User: The target is a DUF6916 domain-containing protein from Rhodospirillales.

Target sequence: MTHPPSHALTLADLAAGHFEPLVNQVFRVRWPKTSEDLVLESVKIGPQDGYPGSARQPFSLIFNGTTPGLLLHQHIHPLDHDDLGRQEVFLVPIGQNADGTFRYQASFN

Starting antibody Fv, numbered sequentially along each chain: VH: QITLKESGPTLVKPTQTLTLTCTFSGFSESPDRISISWIRQPPGKALEWLALIFGKDKNHNNPSLKSRLTVTKDTSKNQVVLTMTNMDPVDTATYYCARVGYLFYFDYWGQGTLVTVSS VL: DIQMTQSPSSLSTSVGDRVTITCRASQGNKNGVAWYQQKPGKAPKLLIYEDDVLQSGVASRFSGSGSGTDFTFTISSLQPEDVATYFCQQSPGFQSTFGQGTKLEIK

This is the structural model for those sequences.
Amino acid sequence: MTHPPSHALTLADLAAGHFEPLVNQVFRVRWPKTSEDLVLESVKIGPQDGYPGSARQPFSLIFNGTTPGLLLHQHIHPLDHDDLGRQEVFLVPIGQNADGTFRYQASFN
Amino acid sequence: QITLKESGPTLVKPTQTLTLTCTFSGFSESPDRISISWIRQPPGKALEWLALIFGKDKNHNNPSLKSRLTVTKDTSKNQVVLTMTNMDPVDTATYYCARVGYLFYFDYWGQGTLVTVSS
Amino acid sequence: DIQMTQSPSSLSTSVGDRVTITCRASQGNKNGVAWYQQKPGKAPKLLIYEDDVLQSGVASRFSGSGSGTDFTFTISSLQPEDVATYFCQQSPGFQSTFGQGTKLEIK
């Protein structure tokens, strides 16, 4: 197993391929009192003819929260995963699931 | 230095439309990542949340006022604009804009602007 | 509708006294409660969020506690500069509501 150190990758180095094997895995958001587990639902690849100035193929991640009624508002959130370490990720809430948990999107250009 | 400033008219006649602008600056995040709420306070009374705007076009209004409220964001000007229709003397209040934290609390506030609605 | 019932509505006490203010939410809420201080003519200032987390730069005499629907704000030893109105706030989902406020004065 090649588990990189928790800070081996920066946000700019991440590509869809780093996340695709992690679908259905848990990412943890940690604040002083509040924590939330996010399950990676899917990885969406950006358009074929992506933005010309982009350093990488655009992609987005869809996460589902696991705590009914807990809404993480739009913010840069600290996401932890054993394989990727801690990443400061901008999350946008995009809806509420039938069970009361919330759904989120993160976009990477 | 992080700031928010409310601007707009201080006197409005009943039935007129109020337009207030919140100009924000000094945040390290890009303007499209700043989440803003409007809150008002009638003189001597409690705070009342009015609206939330975040992302490019995502917003939520207080249900008791939602038909009267429109909130828009102009990221090129670092501005959020509140429009409130059919003003009434009961809408006399100090209007604040505030930055929303990661759990919908308000960590930075503008100084507020008093809007008086009278005939 | 979502409501916060705050008590007492006013309180007059002495410097050095312990002050307790309570809020009751009409519904449970996972995002927690925030507490604000508002001095006359000024905007509110966040003191506490997530029930009991002190905002940076806020004096340690301020504290919060509670869970579910019942929340408490405490000043352990009242200082002259603490004369203000205090508000609680909760934000279930994408909505927010404030308590009616507690006006705190010194005898």

All structures and binding effects here are computed estimates that await experimental testing. What does VH F54→Y do?

Reply: It is predicted to be beneficial and is carried forward. In CDR-H2, phenylalanine lies against target Q74, V92 and P93. Tyrosine keeps those contacts, reaches target H73 and hydrogen-bonds to the P93 backbone, so its hydroxyl probably anchors a ring that already fits. Elsewhere, VH F104 gains contact with target L71, while VH L103 leaves target L72.

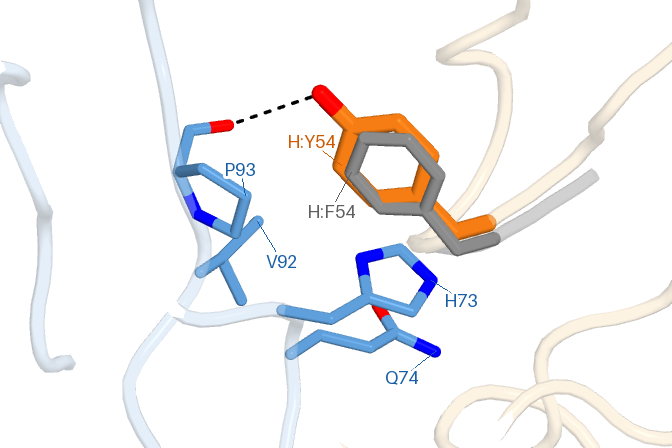
VH F54→Y, with the old side chain gray, the new one orange, and target H73, Q74, V92 and P93 blue. Throughout, dashed lines are the polar contacts of just the one model drawn; a bond that most other predictions lack is treated as absent in the text.

User: What about VH S35→T with VL G93→K?

Reply: Predicted binding is far weaker. VH S35 hydrogen-bonds to target H73 and touches Q74, while VL G93, in CDR-L3, grazes target L71. The larger replacements may crowd the site, but the mutant has no reliable modelled arrangement, and neither can be blamed individually.

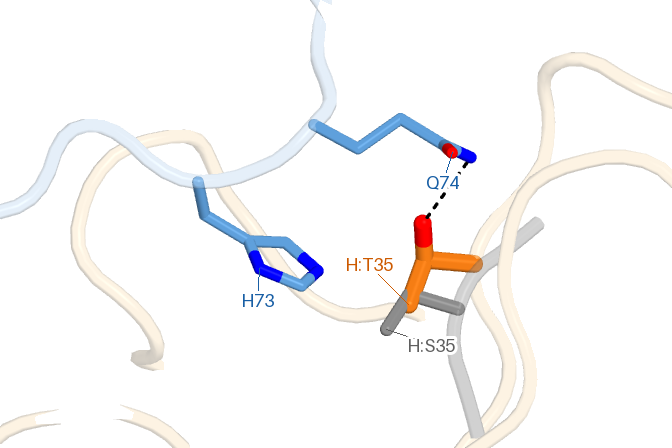
VH S35→T with target H73 and Q74.

User: And VH S35→G alone?

Reply: This is predicted to be harmful. Glycine gives up serine's contacts, and the hydrogen bond from VH R33 to target Q74 goes too, along with some neighboring packing. New bonds to target H73 from VH Y54 and VL G93 apparently do not compensate.

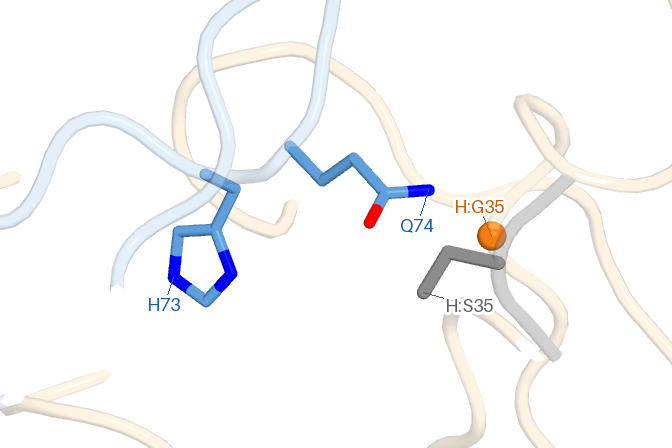
VH S35→G beside target H73 and Q74.

User: How does VH R33→H fare?

Reply: The prediction is neutral, so arginine stays. Both residues at this CDR-H1 position rest against target F90 and bond to target Q74 through their backbone, which may explain why the side chain can vary.

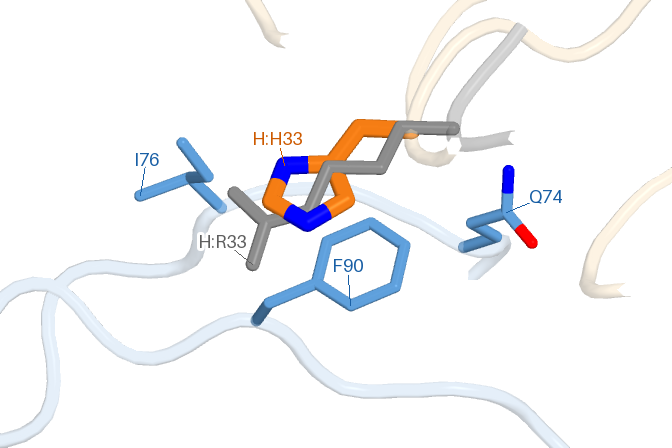
VH R33→H with target Q74, I76 and F90.

User: What happens with VL K30→G and VL F94→L?

Reply: The mutant is much less likely to bind, by the model. VL K30 lies along target G69 and L70, and VL F94 covers the nonpolar target residues L71 and P93. Shrinking both plausibly sacrifices packing, though the resulting complex is too uncertain to describe.

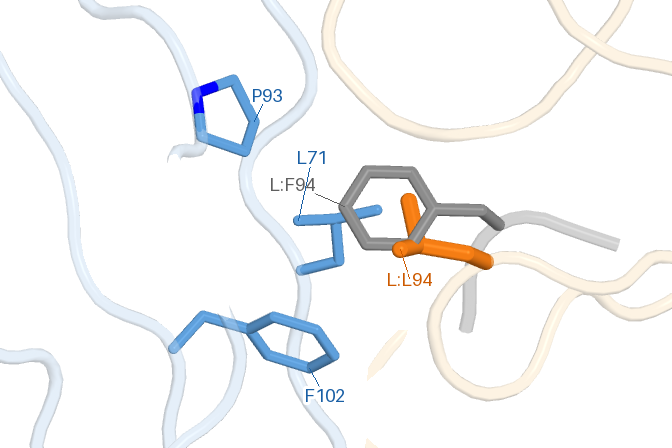
VL F94→L with target L71, P93 and F102.

User: And VL K30→G by itself?

Reply: The modelled interface deteriorates, though less than with the pair. Glycine only brushes target G69 and L70, suggesting that lysine's long chain gives CDR-L1 useful packing. The comparison implies that VL F94→L adds harm, at least alongside this substitution.

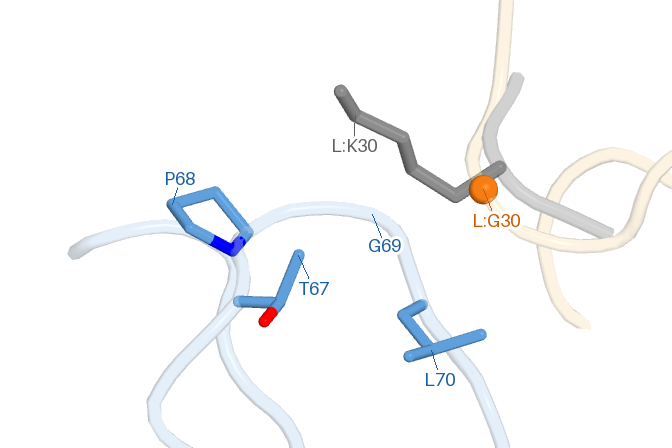
VL K30→G beside target T67, P68, G69 and L70.

User: What does VH S30→P do?

Reply: It is predicted to be harmless, but is not kept. Neither residue at this CDR-H1 position consistently meets the target, and a new contact between VH Y102 and target H77 brings no evident advantage.

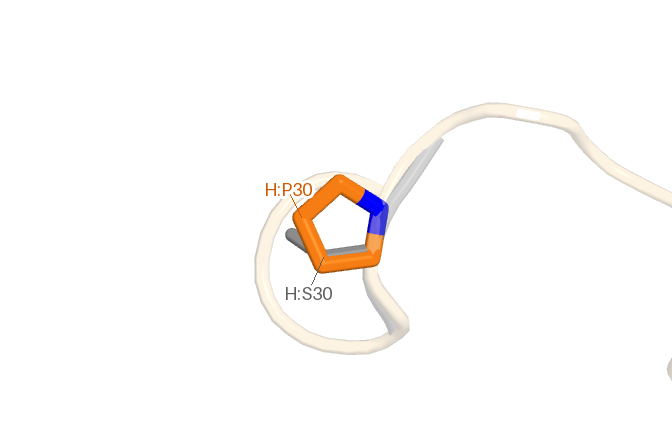
VH S30→P, with no target residue near enough to show.

User: How about VH K58→L with VL D52→Y?

Reply: Together they are predicted to be deleterious. In CDR-H2, lysine's packing against target V92 gives way to leucine's faint contact with P93. In CDR-L2, tyrosine touches target K33 but cannot replace aspartate's salt bridge. Hydrogen bonds from VH Y54 to target P93 and VH R33 to target Q74 also disappear. Either substitution could be responsible.

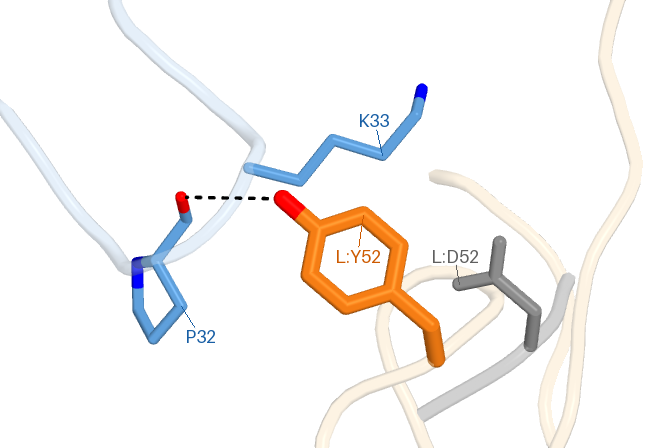
VL D52→Y with target P32 and K33.

User: What about VH V100→Q plus VH G101→Y?

Reply: Predicted binding is much weaker. In CDR-H3, valine sits against target H73 and glycine just reaches it. There may be too little room for both replacements, but no dependable structure is available to support that explanation.

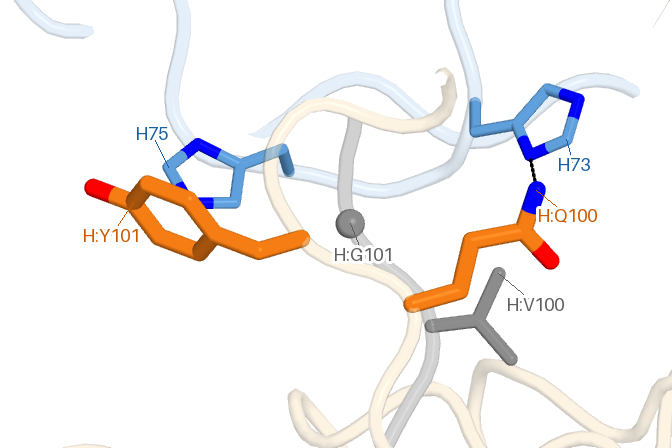
VH V100→Q and G101→Y with target H73 and H75.

User: And VL D51→G?

Reply: The model makes this mutant less likely to bind. The CDR-L2 aspartate only skims target K33, and glycine has no lasting contact. So small a difference does not readily explain the result.

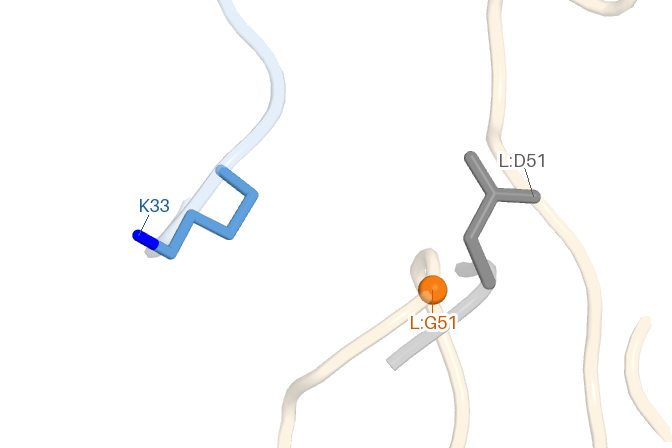
VL D51→G near target K33.

User: What comes of VH F104→G with VL V53→I?

Reply: The modelled interface improves greatly, and both join VH Y54 in the best design so far. In CDR-H3, phenylalanine presses on target L71 and H73, whereas glycine scarcely reaches H73. In CDR-L2, isoleucine touches target K33 less than valine does. VH S35 switches its hydrogen bond from target H73 to Q74, and VH L52 also leaves H73. These changes, mostly losses, do not explain the gain. Removing the ring might let the loops settle better, but neither substitution is tested alone.

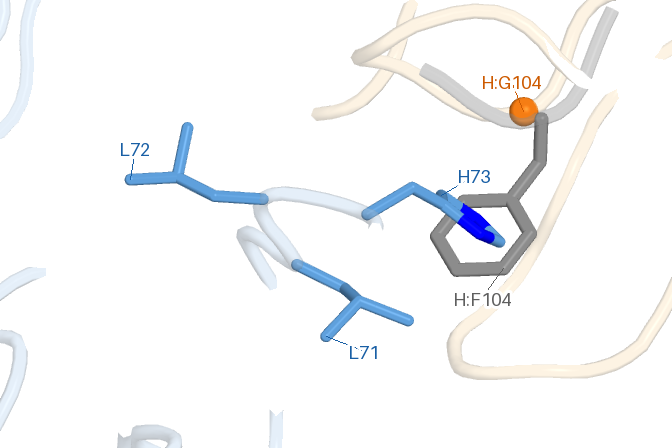
VH F104→G with target L71, L72 and H73.

User: On that design, what do VL N31→F and VL E50→T do?

Reply: They are predicted to be strongly deleterious. Phenylalanine contacts target W31, L70, L71 and L72 but forfeits asparagine's hydrogen bond to the L71 backbone. Threonine loses glutamate's bonds to target K33 and T34, and VL K30 slips off target G69. Extra nonpolar contact seems a poor exchange for these polar anchors.

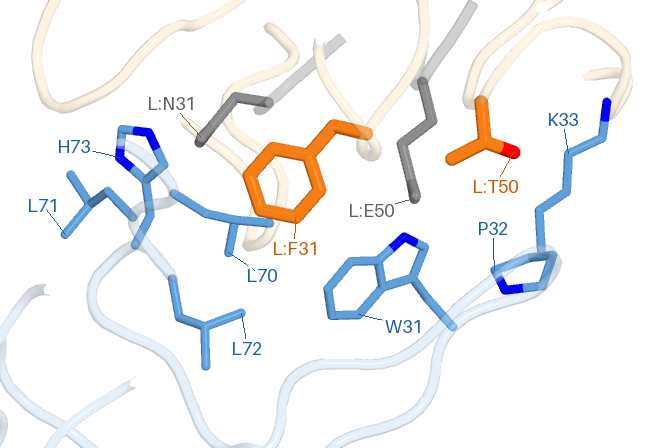
VL N31→F and E50→T with target W31 to K33 and L70 to H73.

User: How does VH V100→Y fare with VL D51→Y?

Reply: Predicted binding is weaker. VH Y100 meets target H73 as valine does, but VL Y51 loses the salt bridge that aspartate now makes with target K33. VL E50 and S91 each gain a hydrogen bond, apparently to little avail. The result for VL D51→G casts suspicion on that position, without clearing VH Y100.

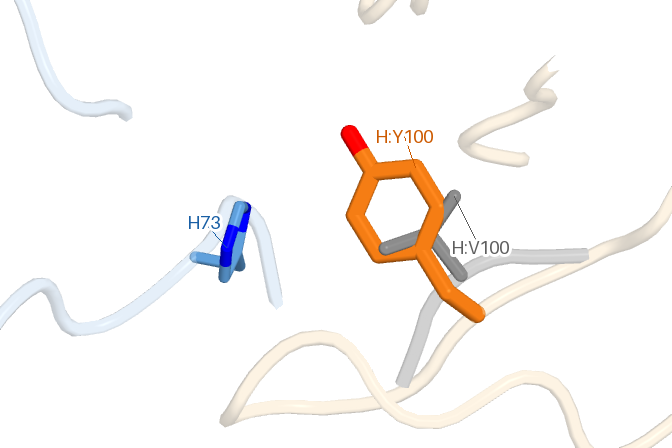
VH V100→Y beside target H73.

User: What about VH D32→T?

Reply: Predicted binding is essentially unchanged, and aspartate stays. This CDR-H1 position bonds to target Q74 through its backbone, which threonine also does.

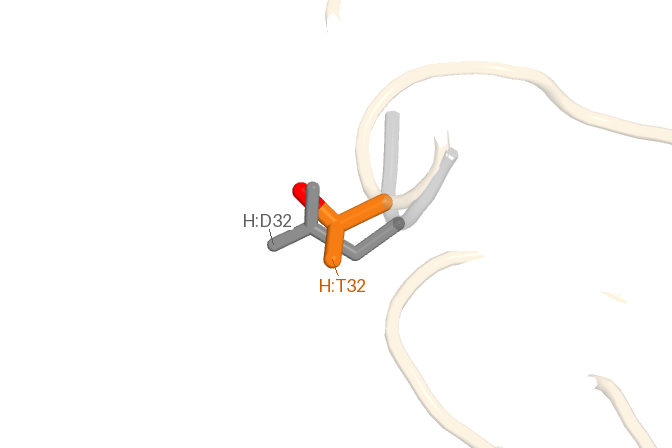
VH D32→T, with no target residue drawn.

User: And VH G101→T?

Reply: It is predicted to be neutral and is not adopted. Both residues lightly touch target H73 and H75, while VL E50 gains a bond to the target K33 backbone. A modest side chain appears to fit here.

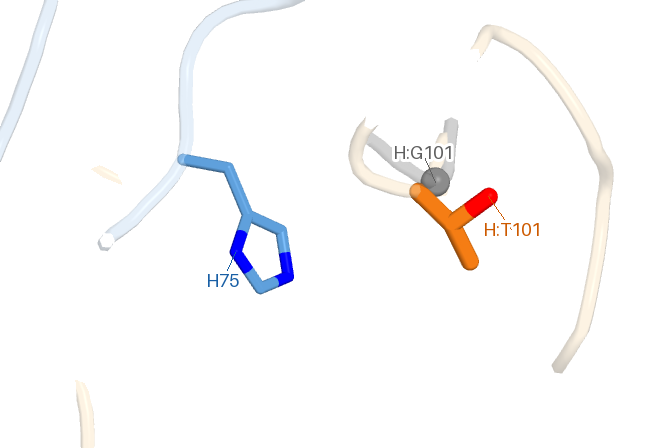
VH G101→T near target H75.

User: What does VL D52→G do?

Reply: The mutant is about as likely to bind, by the model, so aspartate remains. Glycine hardly reaches target K33, and the salt bridges from both VL D51 and D52 vanish. VL E50 gains a bond to that lysine's backbone, which may compensate, or the bridges may simply contribute little.

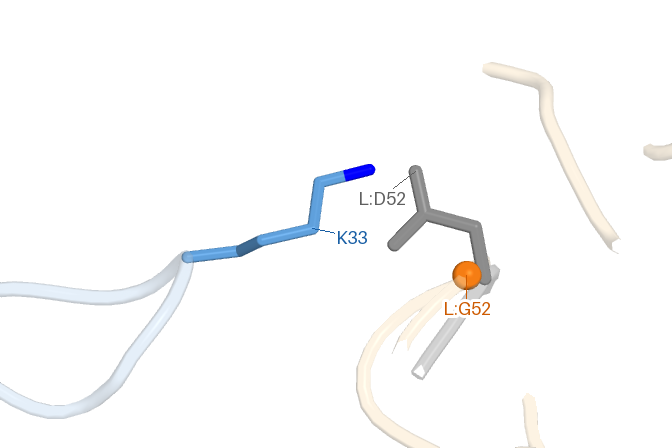
VL D52→G beside target K33.

User: How about VH S35→E?

Reply: The modelled interface holds steady, and serine is retained. Glutamate trades serine's bond to target Q74 for packing and a hydrogen bond at H73. Given the loss with glycine in an earlier background, a polar side chain reaching either residue may be useful.

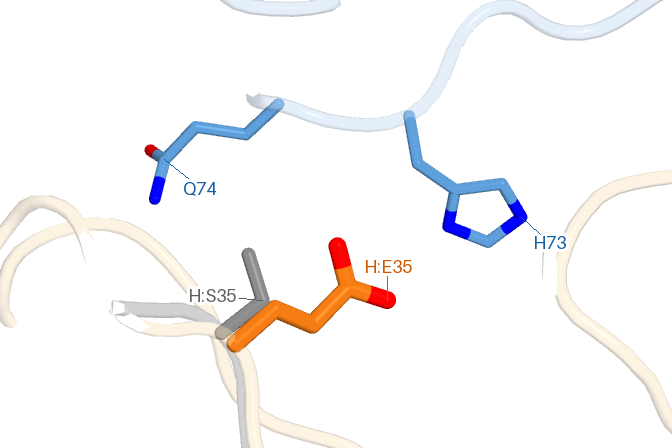
VH S35→E with target H73 and Q74.

User: And VH I34→L?

Reply: This is predicted to be harmless, with no gain to carry forward. The two similar nonpolar residues make only glancing contact from CDR-H1 to target Q74.

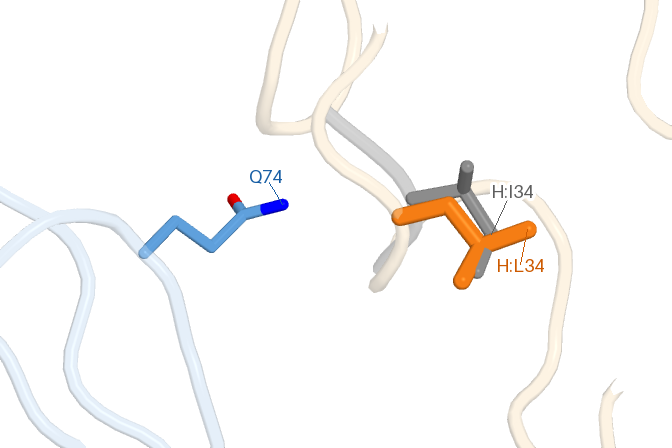
VH I34→L near target Q74.

User: Which design is best overall, and what does this target want?

Reply: The best carries VH F54→Y, VH F104→G and VL V53→I, and its predicted binding is far stronger than that of the starting design.

Final design: VH: QITLKESGPTLVKPTQTLTLTCTFSGFSESPDRISISWIRQPPGKALEWLALIYGKDKNHNNPSLKSRLTVTKDTSKNQVVLTMTNMDPVDTATYYCARVGYLGYFDYWGQGTLVTVSS VL: DIQMTQSPSSLSTSVGDRVTITCRASQGNKNGVAWYQQKPGKAPKLLIYEDDILQSGVASRFSGSGSGTDFTFTISSLQPEDVATYFCQQSPGFQSTFGQGTKLEIK

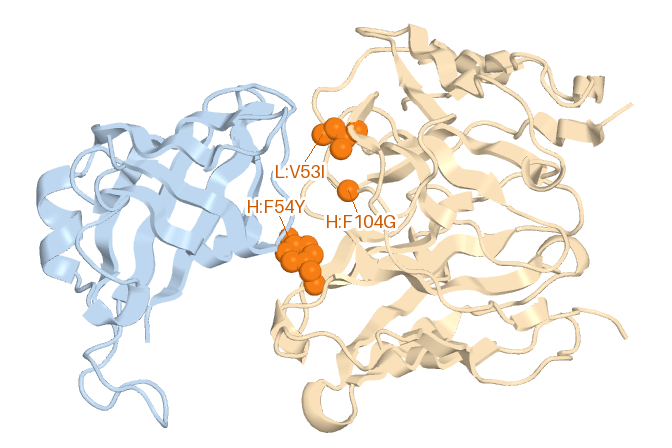
The final complex, with the target pale blue, the binder pale orange and the changed side chains as orange spheres.

The predictions favor a binder that combines hydrogen bonds with close packing around target L71 to H75. VH D32, R33 and G55 bond to target Q74 through their backbones, and the first two tolerate the replacements tested. VH Y102, never varied, pairs backbones with target H73 and lies against W31 and H75. VH 54 favors tyrosine, whose ring and hydroxyl both engage target P93, and VH 35 suits serine or glutamate. Glycine at VH 104 and isoleucine at VL 53 are favored as a pair.

On VL, the predictions favor a long side chain at position 30 against target G69 and L70, and aspartate at 51, although its salt bridge may not be the reason. Paired substitutions also support keeping aromatic VL F94, the hydrogen-bonding VL N31 and E50, and possibly VH K58. They argue against glycine at VH 35, VL 30 or VL 51, against enlarging VH 100 and 101 together, and against trading the hydrogen bonds to target T34 and L71 for nonpolar bulk.